# Mutations in a minibinder against a putative nickel-responsive regulator

The binder covers a largely hydrophobic β-sheet surface on a putative nickel-responsive regulator from Phycisphaerae. In the 64-residue starting design, the fourth strand and the following loop form backbone hydrogen bonds with a target strand, while a helix lies across the face of the sheet.

Target sequence: MSTISRIGVSLETDLLKDFDRLIARKGFAIRSDAIREMIRQSLSEERIESPSSNAVAAIFLVYDHHTSGLTRKLNEMQHNQFYHVLASTHIHLDHHNCLETIFLKGKAGEIKKLADKLSTVRGVKLSRVNLVGLVD

Starting binder sequence: MDYEDEDVTMRLQRNEDGKPVWIAKVPGKKESIILPLQVPPEEITEQEKRAIAEQAKKLVDMLD

Backbone model:
Amino acid sequence: MSTISRIGVSLETDLLKDFDRLIARKGFAIRSDAIREMIRQSLSEERIESPSSNAVAAIFLVYDHHTSGLTRKLNEMQHNQFYHVLASTHIHLDHHNCLETIFLKGKAGEIKKLADKLSTVRGVKLSRVNLVGLVD
Amino acid sequence: MDYEDEDVTMRLQRNEDGKPVWIAKVPGKKESIILPLQVPPEEITEQEKRAIAEQAKKLVDMLD
């Protein structure tokens, strides 16, 4: 048996405007339907990506190299029982933005934890994790 | 240990320090990217290479 609960949210006006444009493009007529579907999809993605699964992943980080904290953190990364770095690349996008891409394999849950940890480093502007393959 | 398909090539080379790198190129694009390897290339399976190559193609496309 399921019941409906009502919640209220506060959003910045420009964020809400962008959200309404996004959900209209996706074909939603009502905000609550869009929010419900987004919540269901996020929960489904979490279940599909079992934390104990072995995966190949790419972590994408955009950062301002002038803050320099990310470079030191990346140098401190070491192989452990949970993940191994396979390859990486560093691209200067412009004077204030670098793109770091880290390819690794390991436990999916640990890779997500690492990406979350890296995303909180000073100067990181964007963080994204793609699971690019599952390994046995 | 090279990787090649119709969309991307990754050629194994050594950098000036003698360490292994892949040079990723997309046919018809001028830009390439260098992928320093952090493990011996023989430890990377073909499935893992394909996954890396797919992401490397996106990076090359972004630079062009």

Every structure and effect reported here is computed rather than measured. Each variant is made from, and compared with, the running best, which is initially the starting design. All mutations are in the binder.

## I52G

Ile52, in the binder's helix, rests against target Leu86 and Phe103. Due to I52G, the predicted interaction is undermined. The variant cannot be placed reliably on the target. Glycine removes the hydrophobic side chain and favors helices poorly, and either change could contribute.

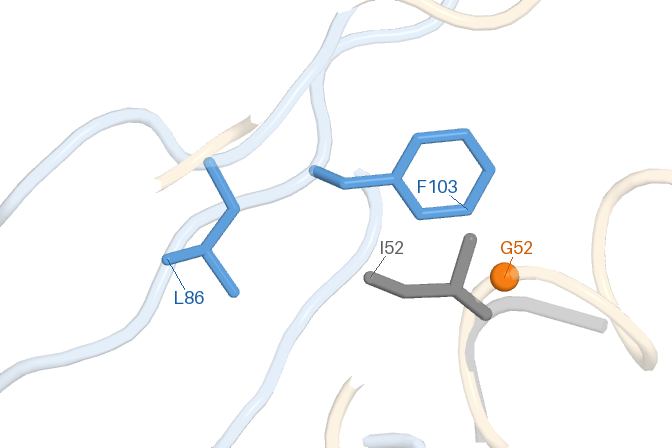
I52G laid onto the earlier design's pose, with the old side chain gray, the new residue orange, and target Leu86 and Phe103 blue. Here and below, any dashes link polar atoms that lie close in one sampled model; only those that persist from model to model count as bonds in the text.

## L35H+V39F+I52Q

Binder Leu35, in the strand, contacts target Thr89 and Phe103. Val39 in the loop and Ile52 in the helix both meet target Leu86, with Ile52 also reaching Phe103. When introduced together, these mutations impair predicted binding. No dependable arrangement of the complex emerges. Two hydrophobic residues become polar and a third grows bulkier, but their effects cannot be separated.

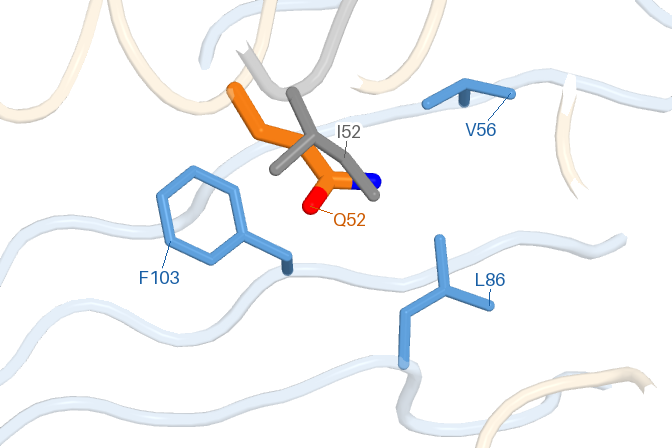
I52Q with target Val56, Leu86 and Phe103.

## L35Y+L59K+M62L

Binder Leu35 lies against target Thr89 and Phe103. On the helix, Leu59 touches target Phe60 and Thr101, and Met62 touches target Leu99. The computed effect of the combination is unfavorable. Its contacts are uncertain. Placing a charged lysine against a nonpolar patch is one plausible cost, although the other mutations may matter too.

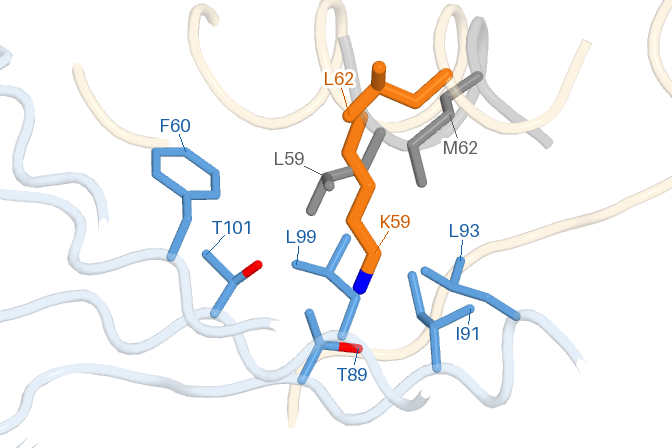
L59K and M62L laid onto the earlier pose, with target residues including Phe60, Leu99 and Thr101.

## E48F+A51R+I52L

In the binder's helix, Glu48 touches target Val56 and forms a salt bridge with target Lys105. Ala51 faces target Val56 and Val132, and Ile52 faces target Leu86 and Phe103. The predicted verdict is an impaired binder, with no well-defined position on the target. The loss of the salt bridge, crowding by arginine and the different branching of leucine are all possible causes.

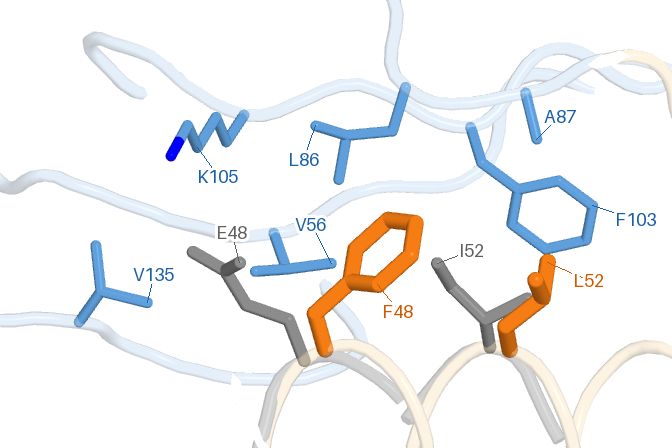
E48F and I52L laid onto the earlier pose, with target residues including Val56, Leu86, Phe103 and Lys105.

## E48R

This mutation reverses the charge of binder Glu48, the partner of target Lys105 and Val56. Due to E48R, the modelled interaction is weakened. No trustworthy contacts are available, but exchanging an attractive charge pair for two neighboring positive charges is a likely explanation.

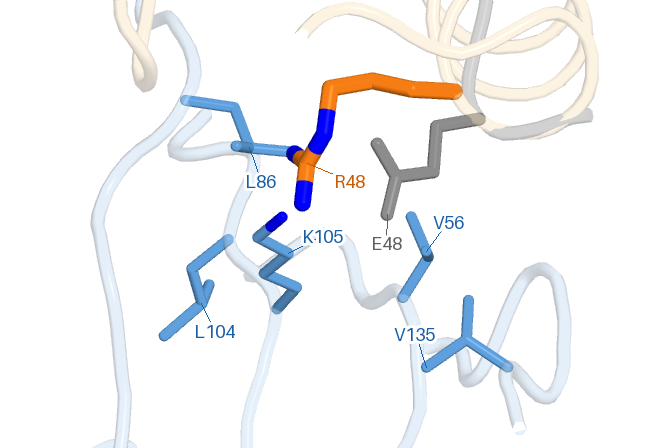
E48R laid onto the earlier pose, with target residues including Val56, Leu86 and Lys105.

## E48L

Leucine replaces binder Glu48 beside target Val56 and Lys105. When introduced alone, E48L impairs predicted binding, and the binder's placement is unresolved. Since leucine is neutral, charge repulsion cannot explain this result. Loss of the salt bridge would account for both E48L and E48R.

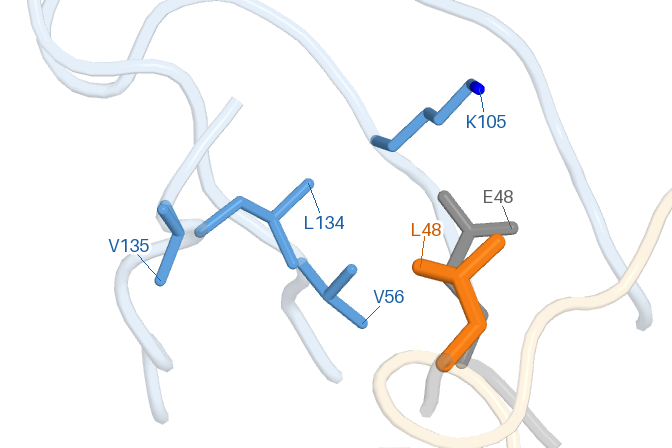
E48L with target Val56, Lys105, Leu134 and Val135.

## L37M+E48L+L59H

Binder Leu37, in the loop, only grazes target Leu86 and Ala87. Glu48 meets target Val56 and Lys105, and Leu59 meets target Phe60 and Thr101. The predicted effect on binding is unfavorable, and no reliable complex results. E48L is already detrimental alone, so the variant says little about the other two mutations.

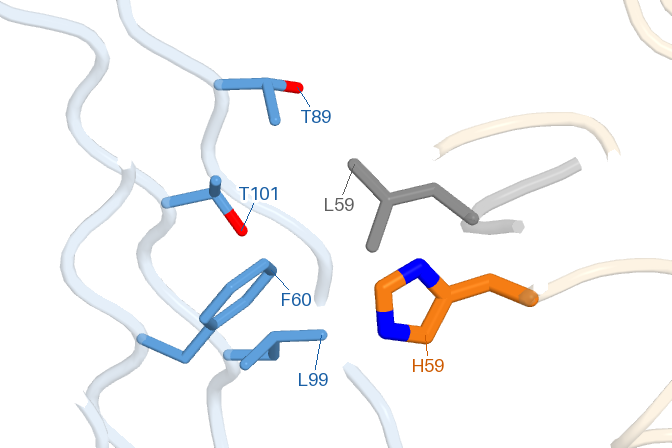
L59H laid onto the earlier pose, with target Phe60, Thr89, Leu99 and Thr101.

## L35V+E48A+L63I

Binder Leu35 contacts target Thr89 and Phe103, Glu48 pairs with target Lys105, and Leu63, near the helix end, touches target Ile91. The computed verdict is a poorer binder. Its docking is uncertain. Alanine cannot form the salt bridge, and β-branched residues may fit differently from the leucines they replace, but no single cause is isolated.

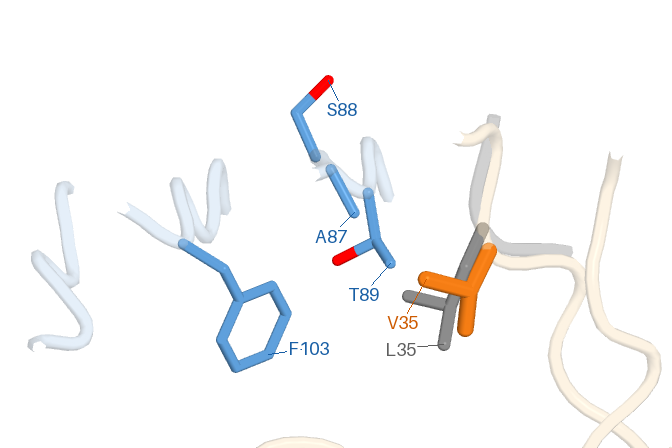
L35V with target Ala87, Ser88, Thr89 and Phe103.

## I52D

Aspartate replaces binder Ile52 against target Leu86 and Phe103. Due to I52D, the predicted interaction is undermined, leaving no credible binding geometry. Burying a carboxylate among nonpolar groups is generally costly. Together with I52G, the result suggests that this position needs hydrophobic bulk.

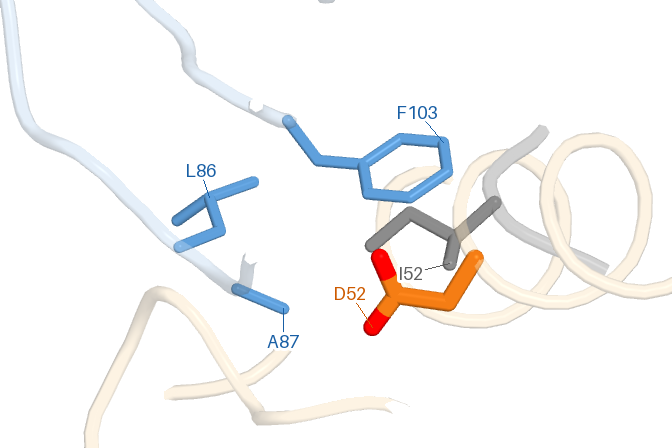
I52D laid onto the earlier pose, with target Leu86, Ala87 and Phe103.

## E48M

Methionine puts a flexible, uncharged side chain where binder Glu48 meets target Val56 and Lys105. In this binder, E48M impairs modelled binding. The new contacts cannot be assigned. Arginine, leucine and methionine differ in shape but all lack a carboxylate, which points to the charge pair as the important feature.

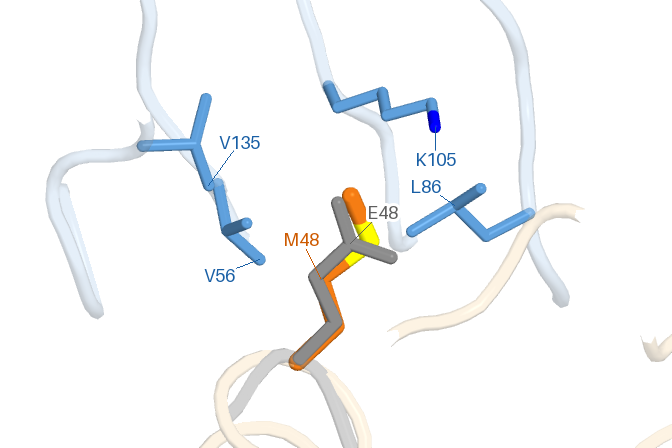
E48M laid onto the earlier pose, with target Val56, Leu86, Lys105 and Val135.

## I34V+Q38K+K58I

Binder Ile34 hydrogen-bonds through its backbone to target Thr89. Gln38, in the loop, lies against target Val85, Leu86 and Ala87 and shares a backbone hydrogen bond with Leu86. Lys58, in the helix, has no persistent target contact. The predicted effect of the three mutations is favorable, and this variant replaces the starting design as the running best.

Val34 and Lys38 keep the contacts of their predecessors, consistent with backbone bonds tolerating a change of side chain. Ile58 lightly brushes target Asn130. A nonpolar residue there may suit the sheet surface, but the contacts change too little to explain the gain or assign it to one mutation.

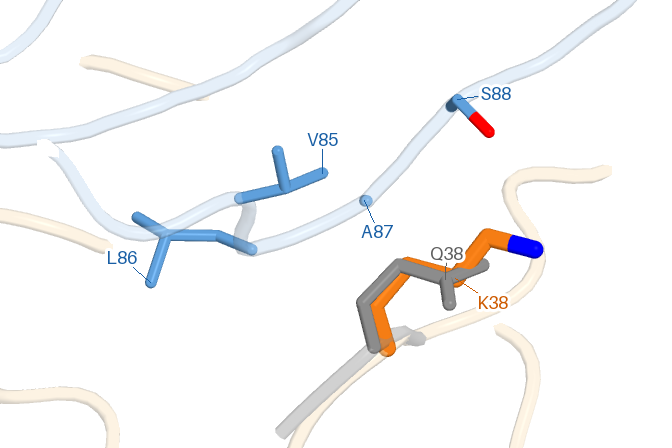
Q38K with target Val85, Leu86, Ala87 and Ser88.

## Q55H

In the running best, helix residue Gln55 sits against target Ala58, Phe103, Asn130 and Val132 and hydrogen-bonds to Asn130. The predicted verdict on Q55H is an impaired binder.

His55 keeps the hydrogen bond and reaches target Phe60 but loses Val132. Elsewhere, binder Pro36 loses its contact with target Thr89. The rigid, polar ring may fit this mostly nonpolar site less well and shift the binder as a result.

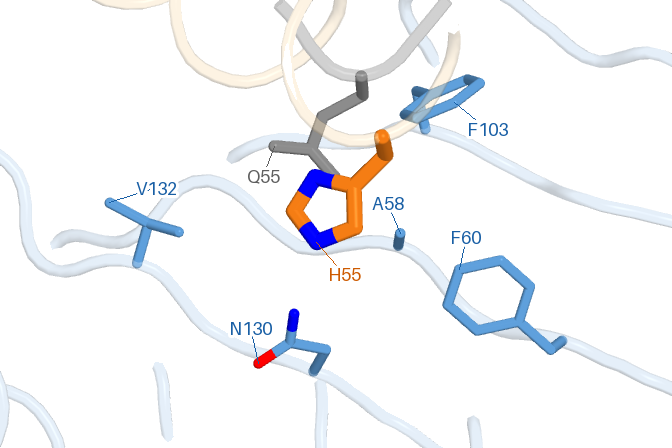
Q55H with target Ala58, Phe60, Phe103, Asn130 and Val132.

## I33A+E48F+A56G

Binder Ile33, in the strand, makes marginal contact with target Thr89 and Ile91, as helix residue Ala56 does with target Phe103. Glu48 lies against target Val56 and Lys105 and forms the salt bridge. Due to these mutations, the predicted interaction is severely undermined. The binder has no reliable placement. Loss of the salt bridge probably contributes, while a smaller strand residue and a glycine in the helix may also loosen the binder's fold.

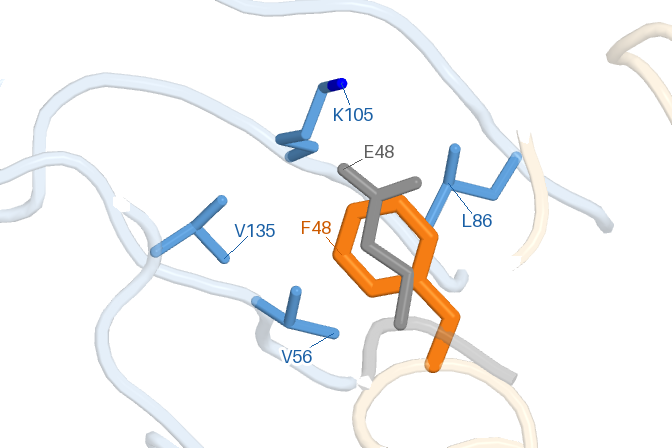
E48F with target Val56, Leu86, Lys105 and Val135.

## E31R

Binder Glu31 lies in the loop before the fourth strand and makes no lasting contact with the target. When introduced into this binder, E31R improves predicted binding, and it is carried forward in the running best. Arg31 just reaches target Ile91. So slight a contact hardly explains the gain, and the change in charge may play a part.

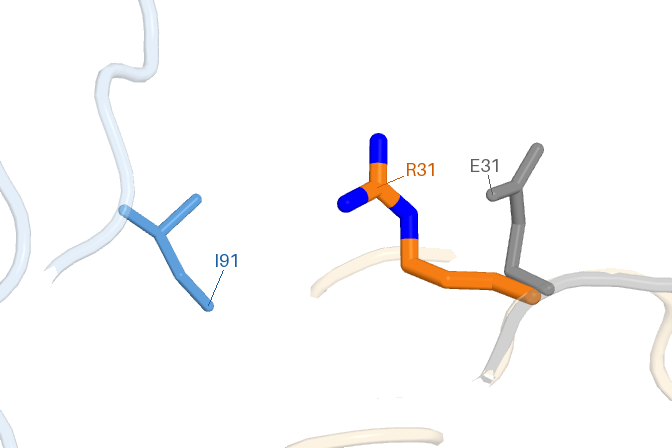
E31R with target Ile91.

## L63S

Binder Leu63 rests on target Ile91 near the end of the helix. The computed effect of L63S is strongly unfavorable. Ser63 has no stable contact with the target, and binder Leu59 exchanges its contact with target Leu99 for one with Phe103. The small polar residue appears to release a hydrophobic anchor, allowing the helix to settle differently.

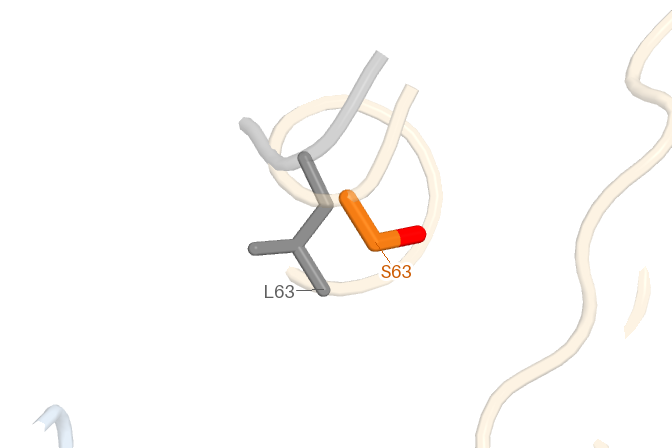
L63S with the old binder laid onto the new pose and no target residue near enough to be drawn.

## V34I

This mutation restores the original residue at binder position 34, where valine makes a backbone hydrogen bond to target Thr89. The predicted verdict is an essentially equivalent binder, and the running best keeps Val34. Isoleucine makes the same bond, which does not involve the side chain. The earlier gain from I34V+Q38K+K58I therefore probably comes from Q38K, K58I or both.

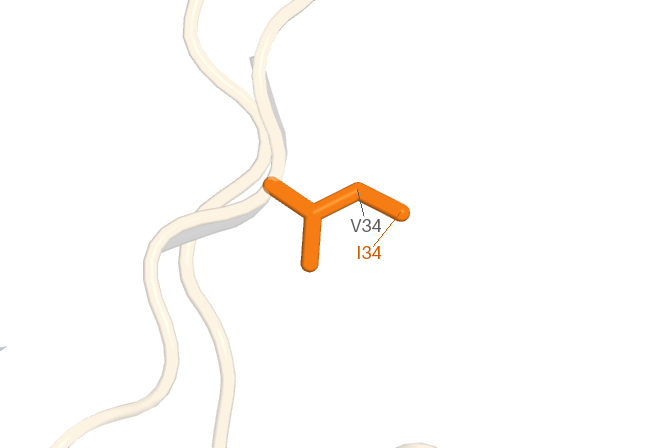
V34I, with no target residue near enough to be drawn.

## L35Q

Binder Leu35 extends from the strand onto target Thr89 and Phe103. Due to L35Q, the modelled interaction is greatly weakened. No convincing complex is obtained. Glutamine is similar in size to leucine, so the likely cost is a polar amide against the phenylalanine ring. This agrees with the results of the combinations that replace Leu35 with histidine, tyrosine or valine.

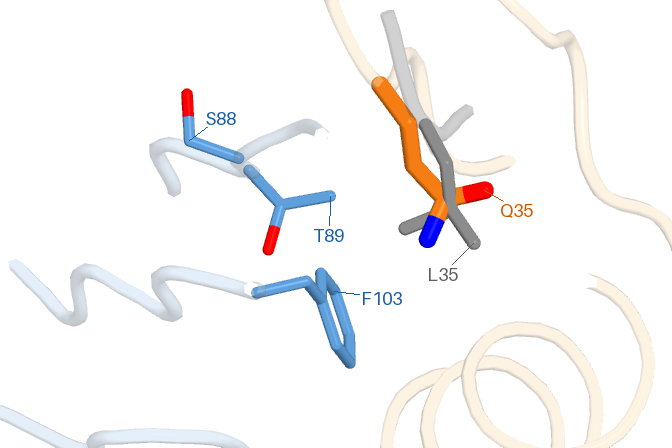
L35Q with target Ser88, Thr89 and Phe103.

## Q55L

Binder Gln55 now contacts target Ala58, Phe103 and Val132 and hydrogen-bonds to target Asn130. When introduced into this binder, Q55L greatly improves predicted binding, and the variant becomes the running best.

Leu55 gives up the hydrogen bond but nestles among target Val56, Ala57, Ala58, Phe103, Asn130 and Val132. Its helix neighbors also gain packing: Glu54 against target Val132, Ala56 against target Phe103, and Ile58 against target Phe60. An aliphatic side chain probably suits this patch better than polar glutamine or histidine, letting the helix seat more closely on the sheet.

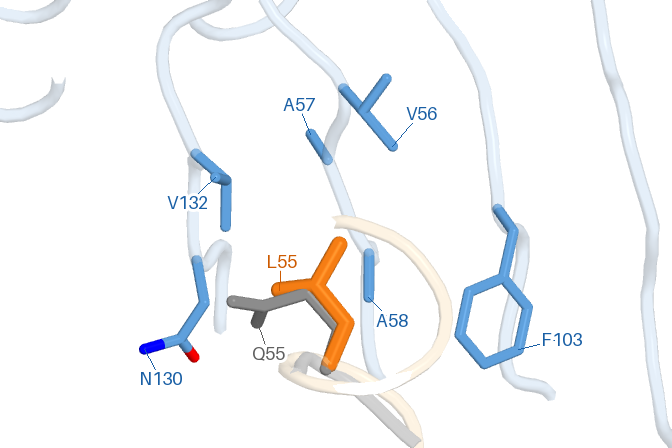
Q55L with the old binder laid onto the new pose, beside target Val56, Ala57, Ala58, Phe103, Asn130 and Val132.

## E31R+I34V+Q38K+Q55L+K58I

The best design overall carries these five mutations. Its interface is confidently modelled, and its predicted binding is far better than that of the starting design.

Final binder sequence: MDYEDEDVTMRLQRNEDGKPVWIAKVPGKKRSIVLPLKVPPEEITEQEKRAIAELAKILVDMLD

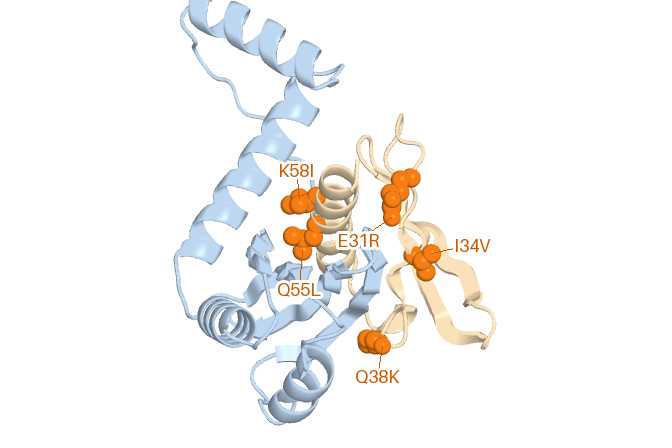
The whole final complex, with the target pale blue, the binder pale orange, and side chains that differ from the start as orange spheres.

The predictions favor a binder that covers target Phe103 and its neighbors with aliphatic side chains: Leu35 from the strand, and Ile52 and Leu55 from the helix. Binder Ile58, Leu59 and Met62 extend this surface over target Phe60, although none is tested alone. Leucine is also much preferred to serine at binder position 63, even though its contact with target Ile91 is not among those of the final interface.

Around this core, the predictions favor keeping binder Glu48 opposite target Lys105. The final design also retains the backbone hydrogen bonds from binder positions 34, 36 and 38 to target Thr89, Ser88 and Leu86, respectively. Valine and isoleucine serve about equally at position 34, and arginine is preferred to glutamate at position 31 for reasons the contacts leave open.

The changes to avoid in the binder, according to these predictions, are glutamine at position 35, glycine or aspartate at 52, histidine at 55, serine at 63, and loss of the negative charge at 48. Hydrophobicity is favored where the helix faces the nonpolar sheet, even at the cost of a hydrogen bond, but not where it displaces the salt bridge.